Researcher: The target is a SWIM-type domain-containing protein from an Acidobacteriota bacterium.

Target sequence: MFKLVLSNPEKQLKNGFEKCRQMHPKVSINGAIGNYHVIGNENKYNVKLFRDERGQKIAECCCKANENGMFCYHIAAAVLAHTGIMRQRQAA

Starting minibinder: DFFDENILKKADGIEIEVEYPDGIYLYLYFEPNKDGKPGFAIVTIDIKNKKATYILSSSKKPKEIPAEEFLKNPEKAAKKLAKEAKKELKEQ

In silico complex, binder last:
């Protein structure tokens, strides 16, 4: 499993965001905030979001593309779900 | 948050579904609003009470909508609601 640093994700996002638009992924919380299941067509992927000791934003996905160090739409979906959940909690 | 506003501005057209035991939340991302901040909406589908509401990032007052379409076909109804929310956000 490769860890993807999100400190400069702009060049990595284009294909991931476009795939999110096409796939309409479903996300669920996997035990705790920051741990998610992302469901695309037929497969379920585990995504973990956290900060390392230097404060870098880290995303890990169990998918094959992330094992090869590539940004995947599963990470994009999880981060957008995470953002929505956090904004909703702050509004409450 | 993991994505900053400059990155979230690029998430236009993305719909993220999150399922909870008592309902479904949709997090909808749109083009930047007139303030330059990313457009954002939360759709809450309350299956128990057969009720759906949405809240736009530009307004904190929830709007209620008919639930029957959501209960029969949640995915189709969510897409229809996303179109209405996008129109309202652009008109502001």
């Amino acid at each position: 499993m490769f860890k993807l640093v999100l400190s400069n994700p702009e060049k990595q996002l284009k294909n991931g965001f476009e795939k999110c638009r096409q796939m309409h992924p479903k996300v669920s919380i996997n035990g705790a905030i920051g741990n998610y299941h992302v469901i695309g067509n037929e497969n379920k992927y585990n995504v973990k979001l956290f900060r390392d000791e230097r404060g870098q934003k880290i995303a890990e996905c169990c998918c094959k593309a992330n094992e090869n160090g590539m940004f995947c739409y599963h990470i994009a979906a999880a981060v957008l779900a995470h953002t929505g959940i956090m904004r909703q909690r702050q509004a409450a | 948050d993991f994505f900053d506003e400059n990155i979230l501005k690029k998430a236009d057209g993305i719909e993220i579904e999150v399922e909870y035991p008592d309902g479904i939340y949709l997090y909808l991302y749109f083009e930047p609003n007139k303030d330059g901040k990313p457009g954002f909406a939360i759709v809450t589908i309350d299956i128990k009470n057969k009720k759906a509401t949405y809240i736009l990032s530009s307004s904190k007052k929830p709007k209620e909508i008919p639930a029957e379409e959501f209960l029969k076909n949640p995915e189709k109804a969510a897409k229809k609601l996303a179109k209405e929310a996008k129109k309202e956000l652009k008109e502001q």

Modeller: Every structure and outcome here is a computed prediction, untested by experiment.

Researcher: I only have budget for variants predicted to improve binding. Does K10V/E15W qualify?

Modeller: It qualifies; predicted binding goes up. In the binder's first helix, V10 gives up lysine's salt bridge to target E10 but still touches E10 and F17 and keeps a backbone hydrogen bond to R21. On the first strand, E15 only grazed the target, whereas W15 rests against target H24 and makes a backbone hydrogen bond to it. That ring contact may help, though neither mutation is isolated. This variant becomes the incumbent.

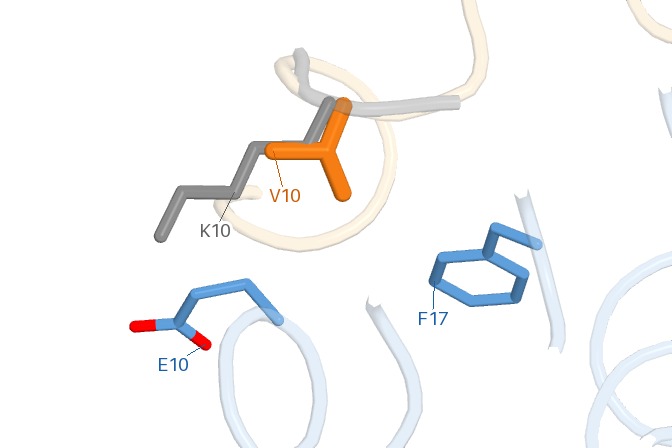
K10V beside target E10 and F17, with the old side chain gray, the new one orange and target residues blue. The close-ups each come from a single predicted structure, whose polar contacts are dashed; the discussion ignores those that don't recur across predictions.

Researcher: How does L8I/Y27I compare with the incumbent in predicted affinity?

Modeller: It falls far short, with no reliable pose. Binder L8 hardly reached the target, but Y27, on the second strand, lay against target G84, I85 and Q88 and hydrogen-bonded to Q88. Isoleucine lacks both ring and hydroxyl, making it the likelier cause.

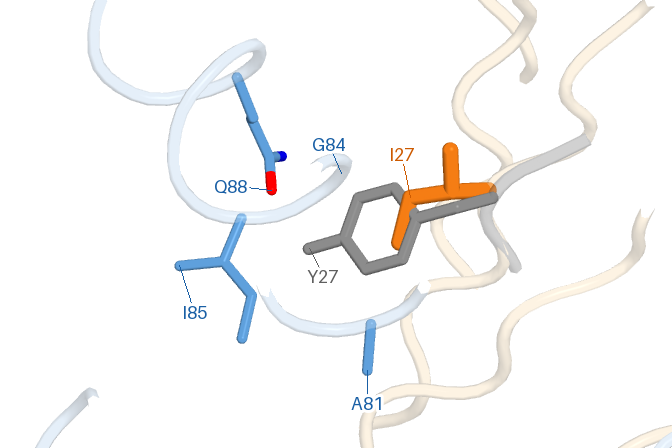
Y27I overlaid on the incumbent's pose, near target A81, G84, I85 and Q88.

Researcher: What is the net effect of D4H/I14E?

Modeller: A large predicted loss, and no dependable placement. D4H removes a like charge near target E10, which seems harmless. However, binder I14 sat against target F17, C20, R21 and L80, and a carboxylate is probably costly in that largely greasy patch.

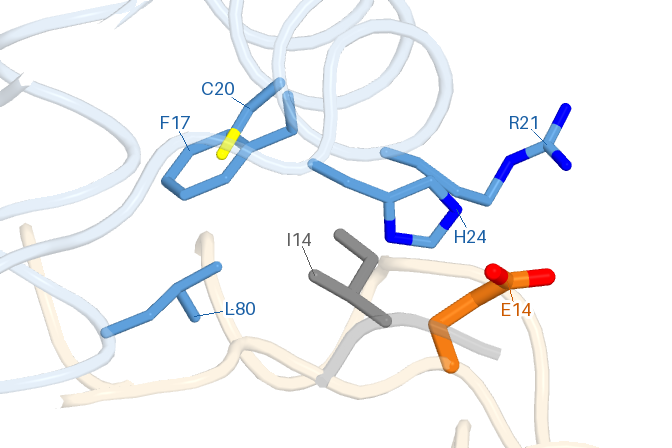
I14E with target F17, C20, R21, H24 and L80.

Researcher: Does F3V/I14Q improve complementarity?

Modeller: No, predicted binding is essentially unchanged, so the incumbent stays. In the binder's opening loop, V3 loses target L49 and V79, keeps H82 and T83, and adds M86. Q14 retains target F17 and L80, suggesting that a neutral polar group is tolerable there. A new salt bridge from binder D4 to target K57 may offset the lost contacts.

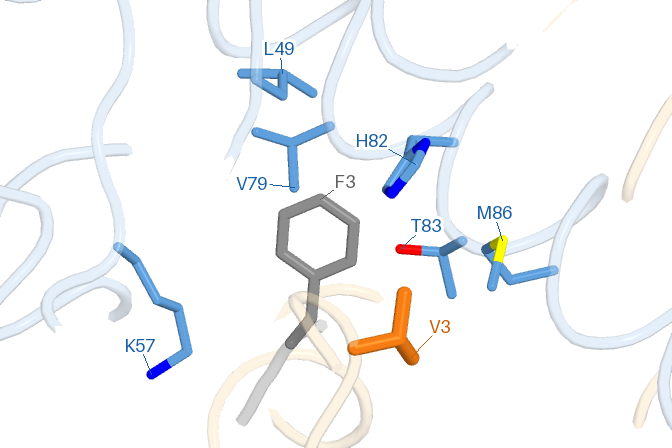
F3V with target L49, K57, V79, H82, T83 and M86.

Researcher: Does I14V/Y29E earn a place in the budget?

Modeller: It doesn't; predicted binding drops sharply and the pose is uncertain. Valine trims the binder's nonpolar side chain at 14. Binder Y29 touched target L80 and hydrogen-bonded to the backbone of L80 and G84. Glutamate is shorter and cannot donate to a backbone carbonyl, which plausibly hurts more.

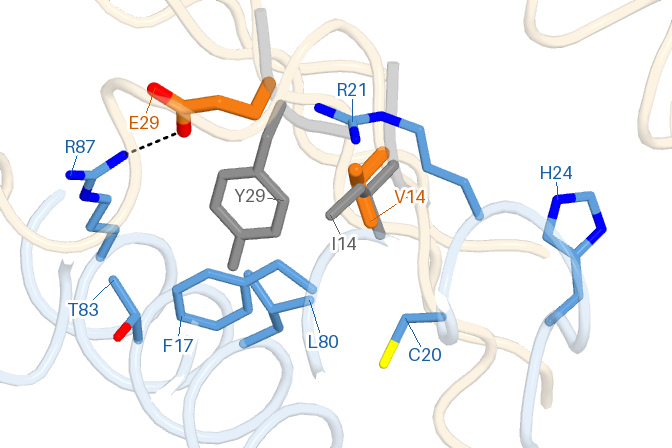
I14V/Y29E with target F17, C20, R21, L80, T83 and R87.

Researcher: How does F3M/Y20N measure up?

Modeller: Far below the incumbent in predicted affinity, without a trustworthy pose. Binder F3 lay against target L49, V79, H82 and T83, and Y20 covered target I29. Since position 3 accepted valine alongside I14Q, I suspect the small, polar asparagine at 20.

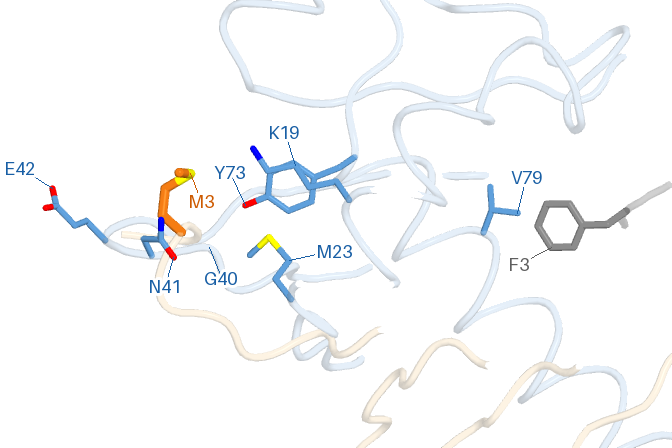
F3M overlaid on the incumbent's pose, with target K19, M23, Y73 and V79 among the residues drawn.

Researcher: What does W15E/I16L do overall?

Modeller: It brings a large predicted loss, with no settled pose. Reverting binder W15 removes the ring from target H24. I16 nestled among target P25, V27, A77, L80 and A81. Leucine is equally greasy, but branches differently and favors strands less, so either mutation could matter.

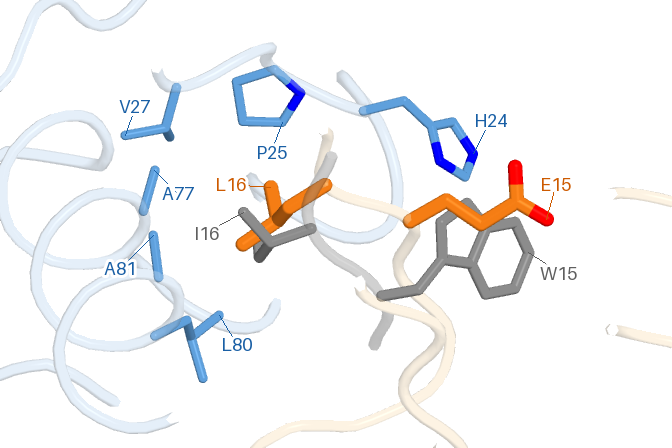
W15E/I16L with target H24, P25, V27, A77, L80 and A81.

Researcher: Is the fit better with I14V/Y27N?

Modeller: No, predicted binding worsens greatly. Binder V14 keeps all of isoleucine's partners, while N27 only brushes target L80, A81 and G84 and loses the hydrogen bond to Q88. Together with Y27I, this suggests the target helix needs tyrosine's reach.

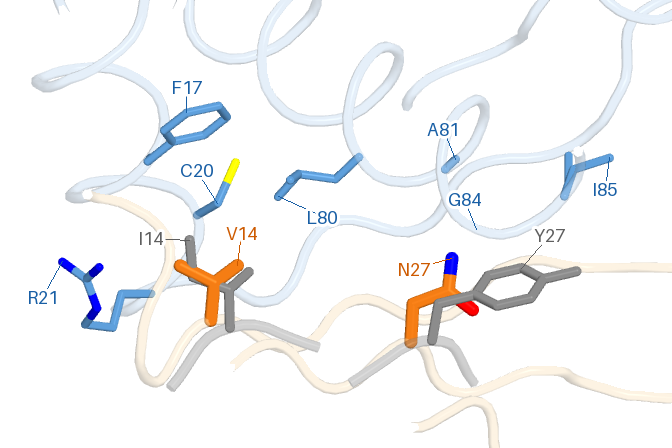
I14V/Y27N with target F17, C20, R21, L80, A81, G84 and I85.

Researcher: Would F3L/D12W qualify?

Modeller: It wouldn't; predicted binding goes down steeply. Binder L3 keeps target V79 and T83 but loses L49 and H82. W12 preserves the loop's backbone hydrogen bond to target R21, with no new packing for its bulk. The pose shifts, and binder W15 loses its hydrogen bond to target H24. I cannot tell which mutation drives this.

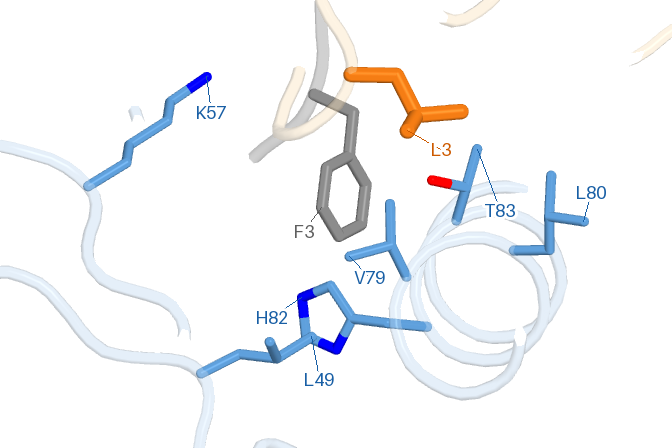
F3L with target L49, K57, V79, L80, H82 and T83.

Researcher: Where does D4S/F40Y stand against the incumbent?

Modeller: It outperforms it in predicted affinity and takes its place. Binder S4 just skims target K57 and removes the negative charge near target E10, plausibly easing repulsion. On the third strand, Y40 still lies against target R87 but no longer G84. Its hydroxyl shows no new hydrogen bond, so the contacts don't explain any benefit from it.

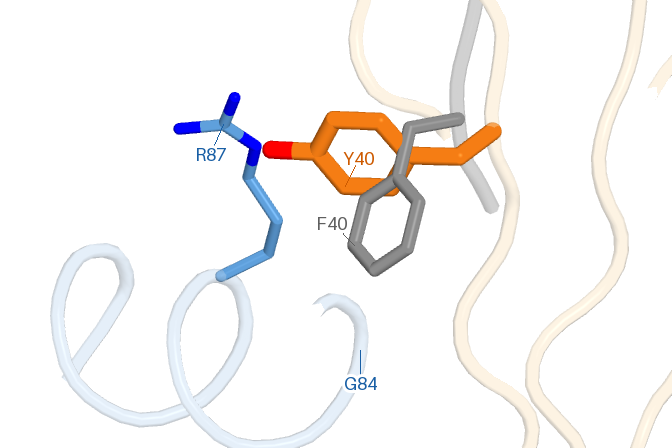
F40Y with target G84 and R87.

Researcher: What is the net result of F2L/I16L?

Modeller: A large loss in predicted binding. Binder F2 lay against target L49, F50, R51, K57 and H82, with a backbone hydrogen bond to K57; L2 holds no lasting contact. The binder shifts, and L16 meets target F17 and V79 instead of its former pocket. Both positions may have been anchors.

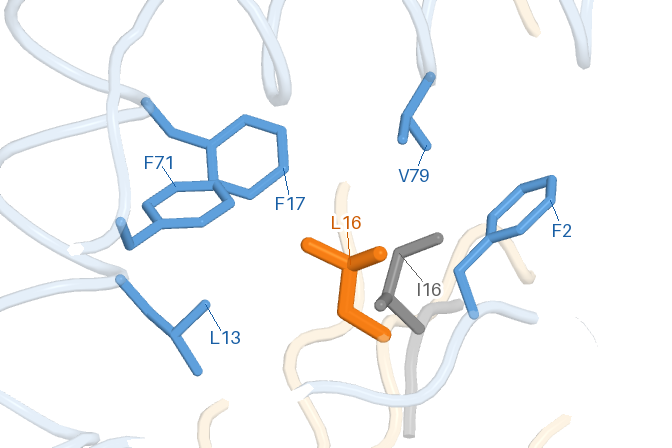
I16L with target F2, L13, F17, F71 and V79, the old binder overlaid on the new pose.

Researcher: Does W15K/Y40F improve the interface?

Modeller: No, predicted binding is much worse. Binder K15 still touches target H24 but loses the backbone hydrogen bond, and F40 still meets target R87. Binder I42 leaves target Q88, and new contacts elsewhere don't compensate. Lysine may be a poor substitute for a broad ring against histidine, though the reversion at 40 could contribute.

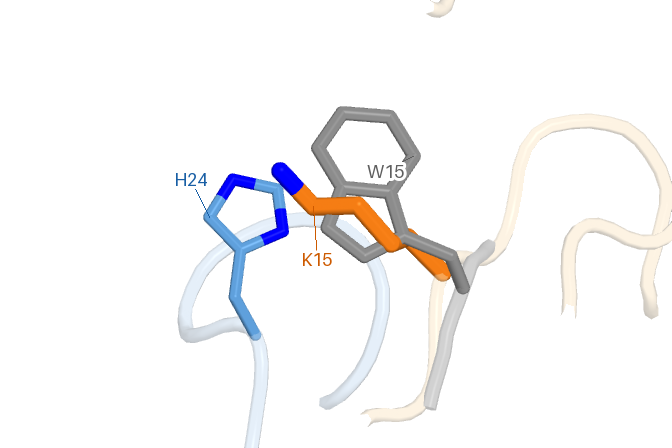
W15K beside target H24.

Researcher: Is V18L/E19D worth the budget?

Modeller: It isn't; predicted binding plunges, leaving no credible pose. Binder V18 touched target A81, and E19 paired backbone to backbone with target V27. Leucine and aspartate both favor strands less than the residues they replace, so they may unsettle this pairing.

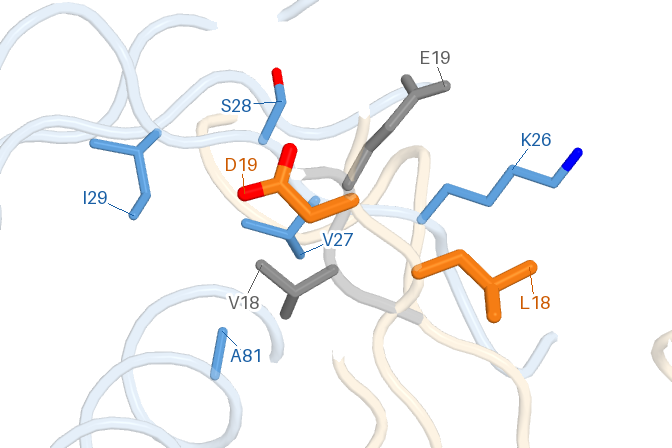
V18L/E19D overlaid on the incumbent's pose, near target K26, V27, S28, I29 and A81.

Researcher: How does F2Y/E17A compare?

Modeller: It falls far short in predicted affinity, and its placement is unresolved. Tyrosine adds a hydroxyl where binder F2 may have little room. Binder E17 lay along target K26 and made a backbone hydrogen bond to V27. Alanine could keep that bond but would shed most side-chain contact.

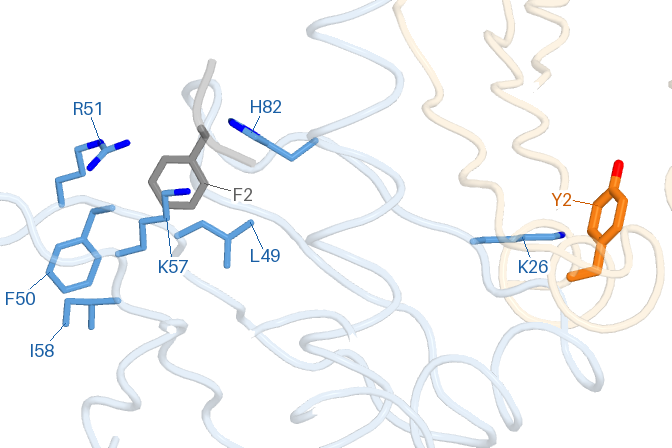
F2Y overlaid on the incumbent's pose, near target L49, F50, R51, K57 and H82.

Researcher: What is the overall effect of I7A/I16L?

Modeller: A large predicted loss, with no convincing pose. Binder I7 reached from the first helix to target P9, F17 and V79, which alanine is probably too short to do. I16L has now featured in heavy predicted losses with three different partners, which casts suspicion on it without isolating it.

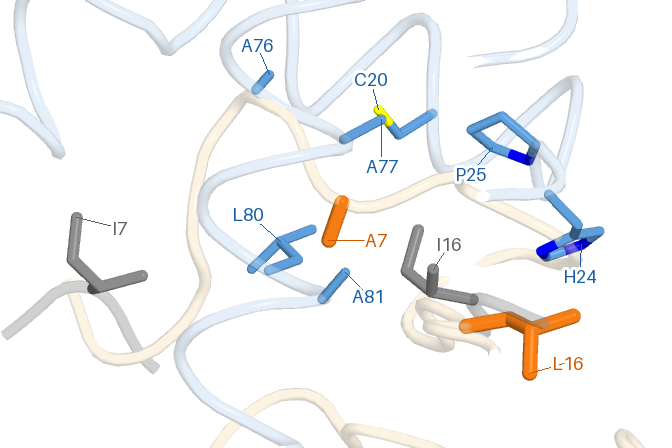
I7A/I16L overlaid on the incumbent's pose, near target C20, P25, A77, L80 and A81.

Researcher: Does G13D/Y40F improve complementarity?

Modeller: No, predicted binding worsens markedly and the pose is unreliable. Binder G13 only grazed target R21 and H24, so contacts explain little, though the start of that strand may need glycine's flexibility. Y40F restores a ring that earlier incumbents carried against target R87, making G13D the stronger suspect.

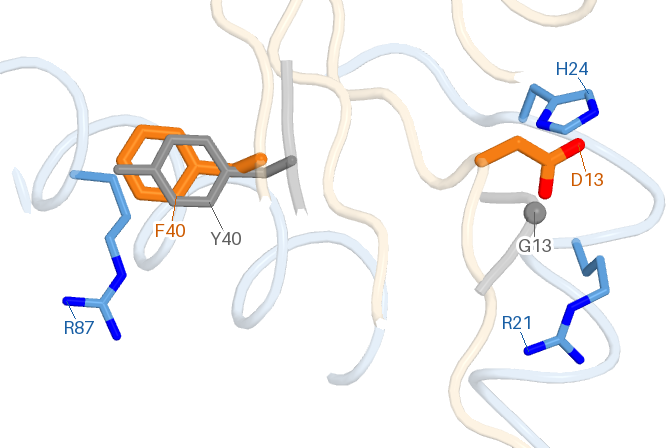
G13D/Y40F overlaid on the incumbent's pose, near target R21, H24 and R87.

Researcher: Does F2Y/D12N make the cut?

Modeller: It doesn't; predicted binding falls a long way. Binder N12 keeps the backbone hydrogen bond to target R21, but Y2 leaves phenylalanine's pocket and merely brushes target K57. The pose shifts, and binder I16 and Y25 lose target A77 and Q88, respectively. This again suggests that the pocket prefers phenylalanine.

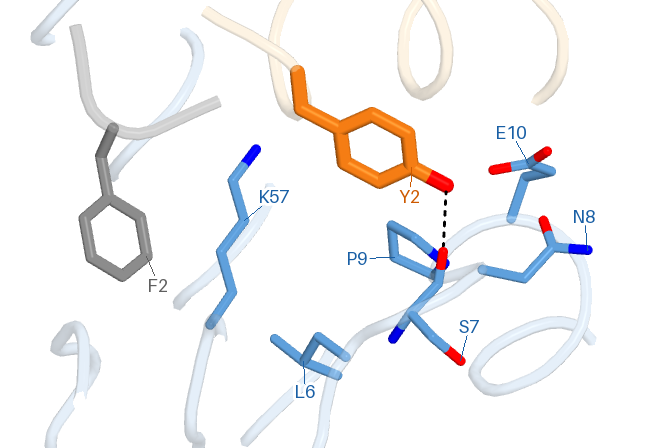
F2Y with target L6, P9, E10 and K57, the old binder overlaid on the new pose.

Researcher: How does V18F/Y40W fare against the incumbent?

Modeller: Its predicted affinity is far lower. Binder F18 trades target A81 for V27, S28, I29, Y36 and I85, while W40 stays on target R87. The contacts don't explain the loss. The larger rings may crowd the interface, and touching more residues need not mean fitting better.

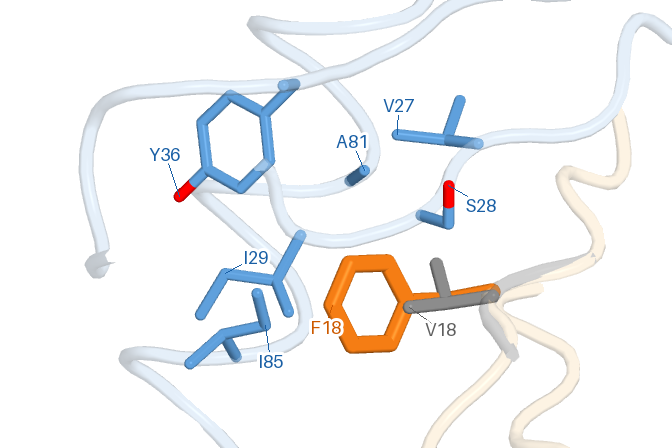
V18F with target V27, S28, I29, Y36, A81 and I85.

Researcher: What is the net effect of I7F/Y40D?

Modeller: A large predicted loss, with no well-defined pose. Phenylalanine may be too bulky for binder I7's place among target P9, F17 and V79. Aspartate at 40 could attract target R87 in principle, but removes the ring that lay against it.

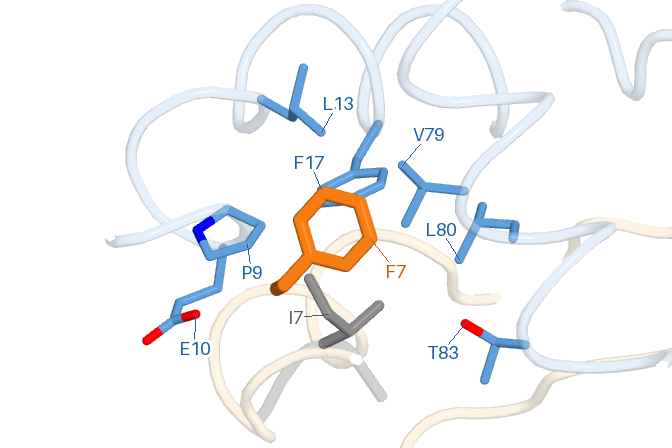
I7F overlaid on the incumbent's pose, near target P9, E10, L13, F17 and V79.

Researcher: Which design is best overall?

Modeller: The one carrying D4S/K10V/E15W/F40Y. It is predicted to bind far better than the start, with a confidently modelled interface.

Final sequence: DFFSENILKVADGIWIEVEYPDGIYLYLYFEPNKDGKPGYAIVTIDIKNKKATYILSSSKKPKEIPAEEFLKNPEKAAKKLAKEAKKELKEQ

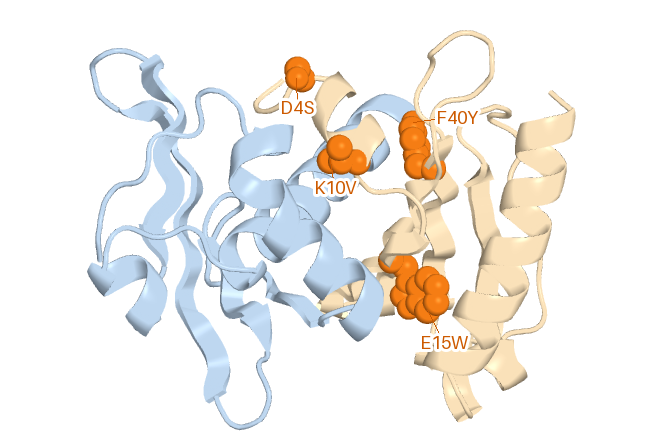
The final complex, with the target pale blue, the binder pale orange and side chains that differ from the start as orange spheres.

Researcher: What does this target want from a binder?

Modeller: Mutations came in pairs, so single preferences remain inferences. The predictions favor phenylalanine at binder position 2, against target L49, F50 and H82, and isoleucines at 7, 14 and 16 along the nonpolar surface around target F17, V79 and L80. Binder E17 and E19 pair through their backbones with target V27, with a compact valine between them. Tyrosines at 20, 27 and 29 cover target I29 and the helix from L80 to Q88, the latter two adding hydrogen bonds.

The predictions also favor tryptophan at 15 against target H24, tyrosine at 40 against target R87, and neutral serine at 4 and valine at 10. Binder positions 3 and 14 show some tolerance. Avoid acidic residues at 13, 14 and 29, shrinking the interface tyrosines, enlarging 7 or 18, and assuming that similar residues are interchangeable at 2 and 16.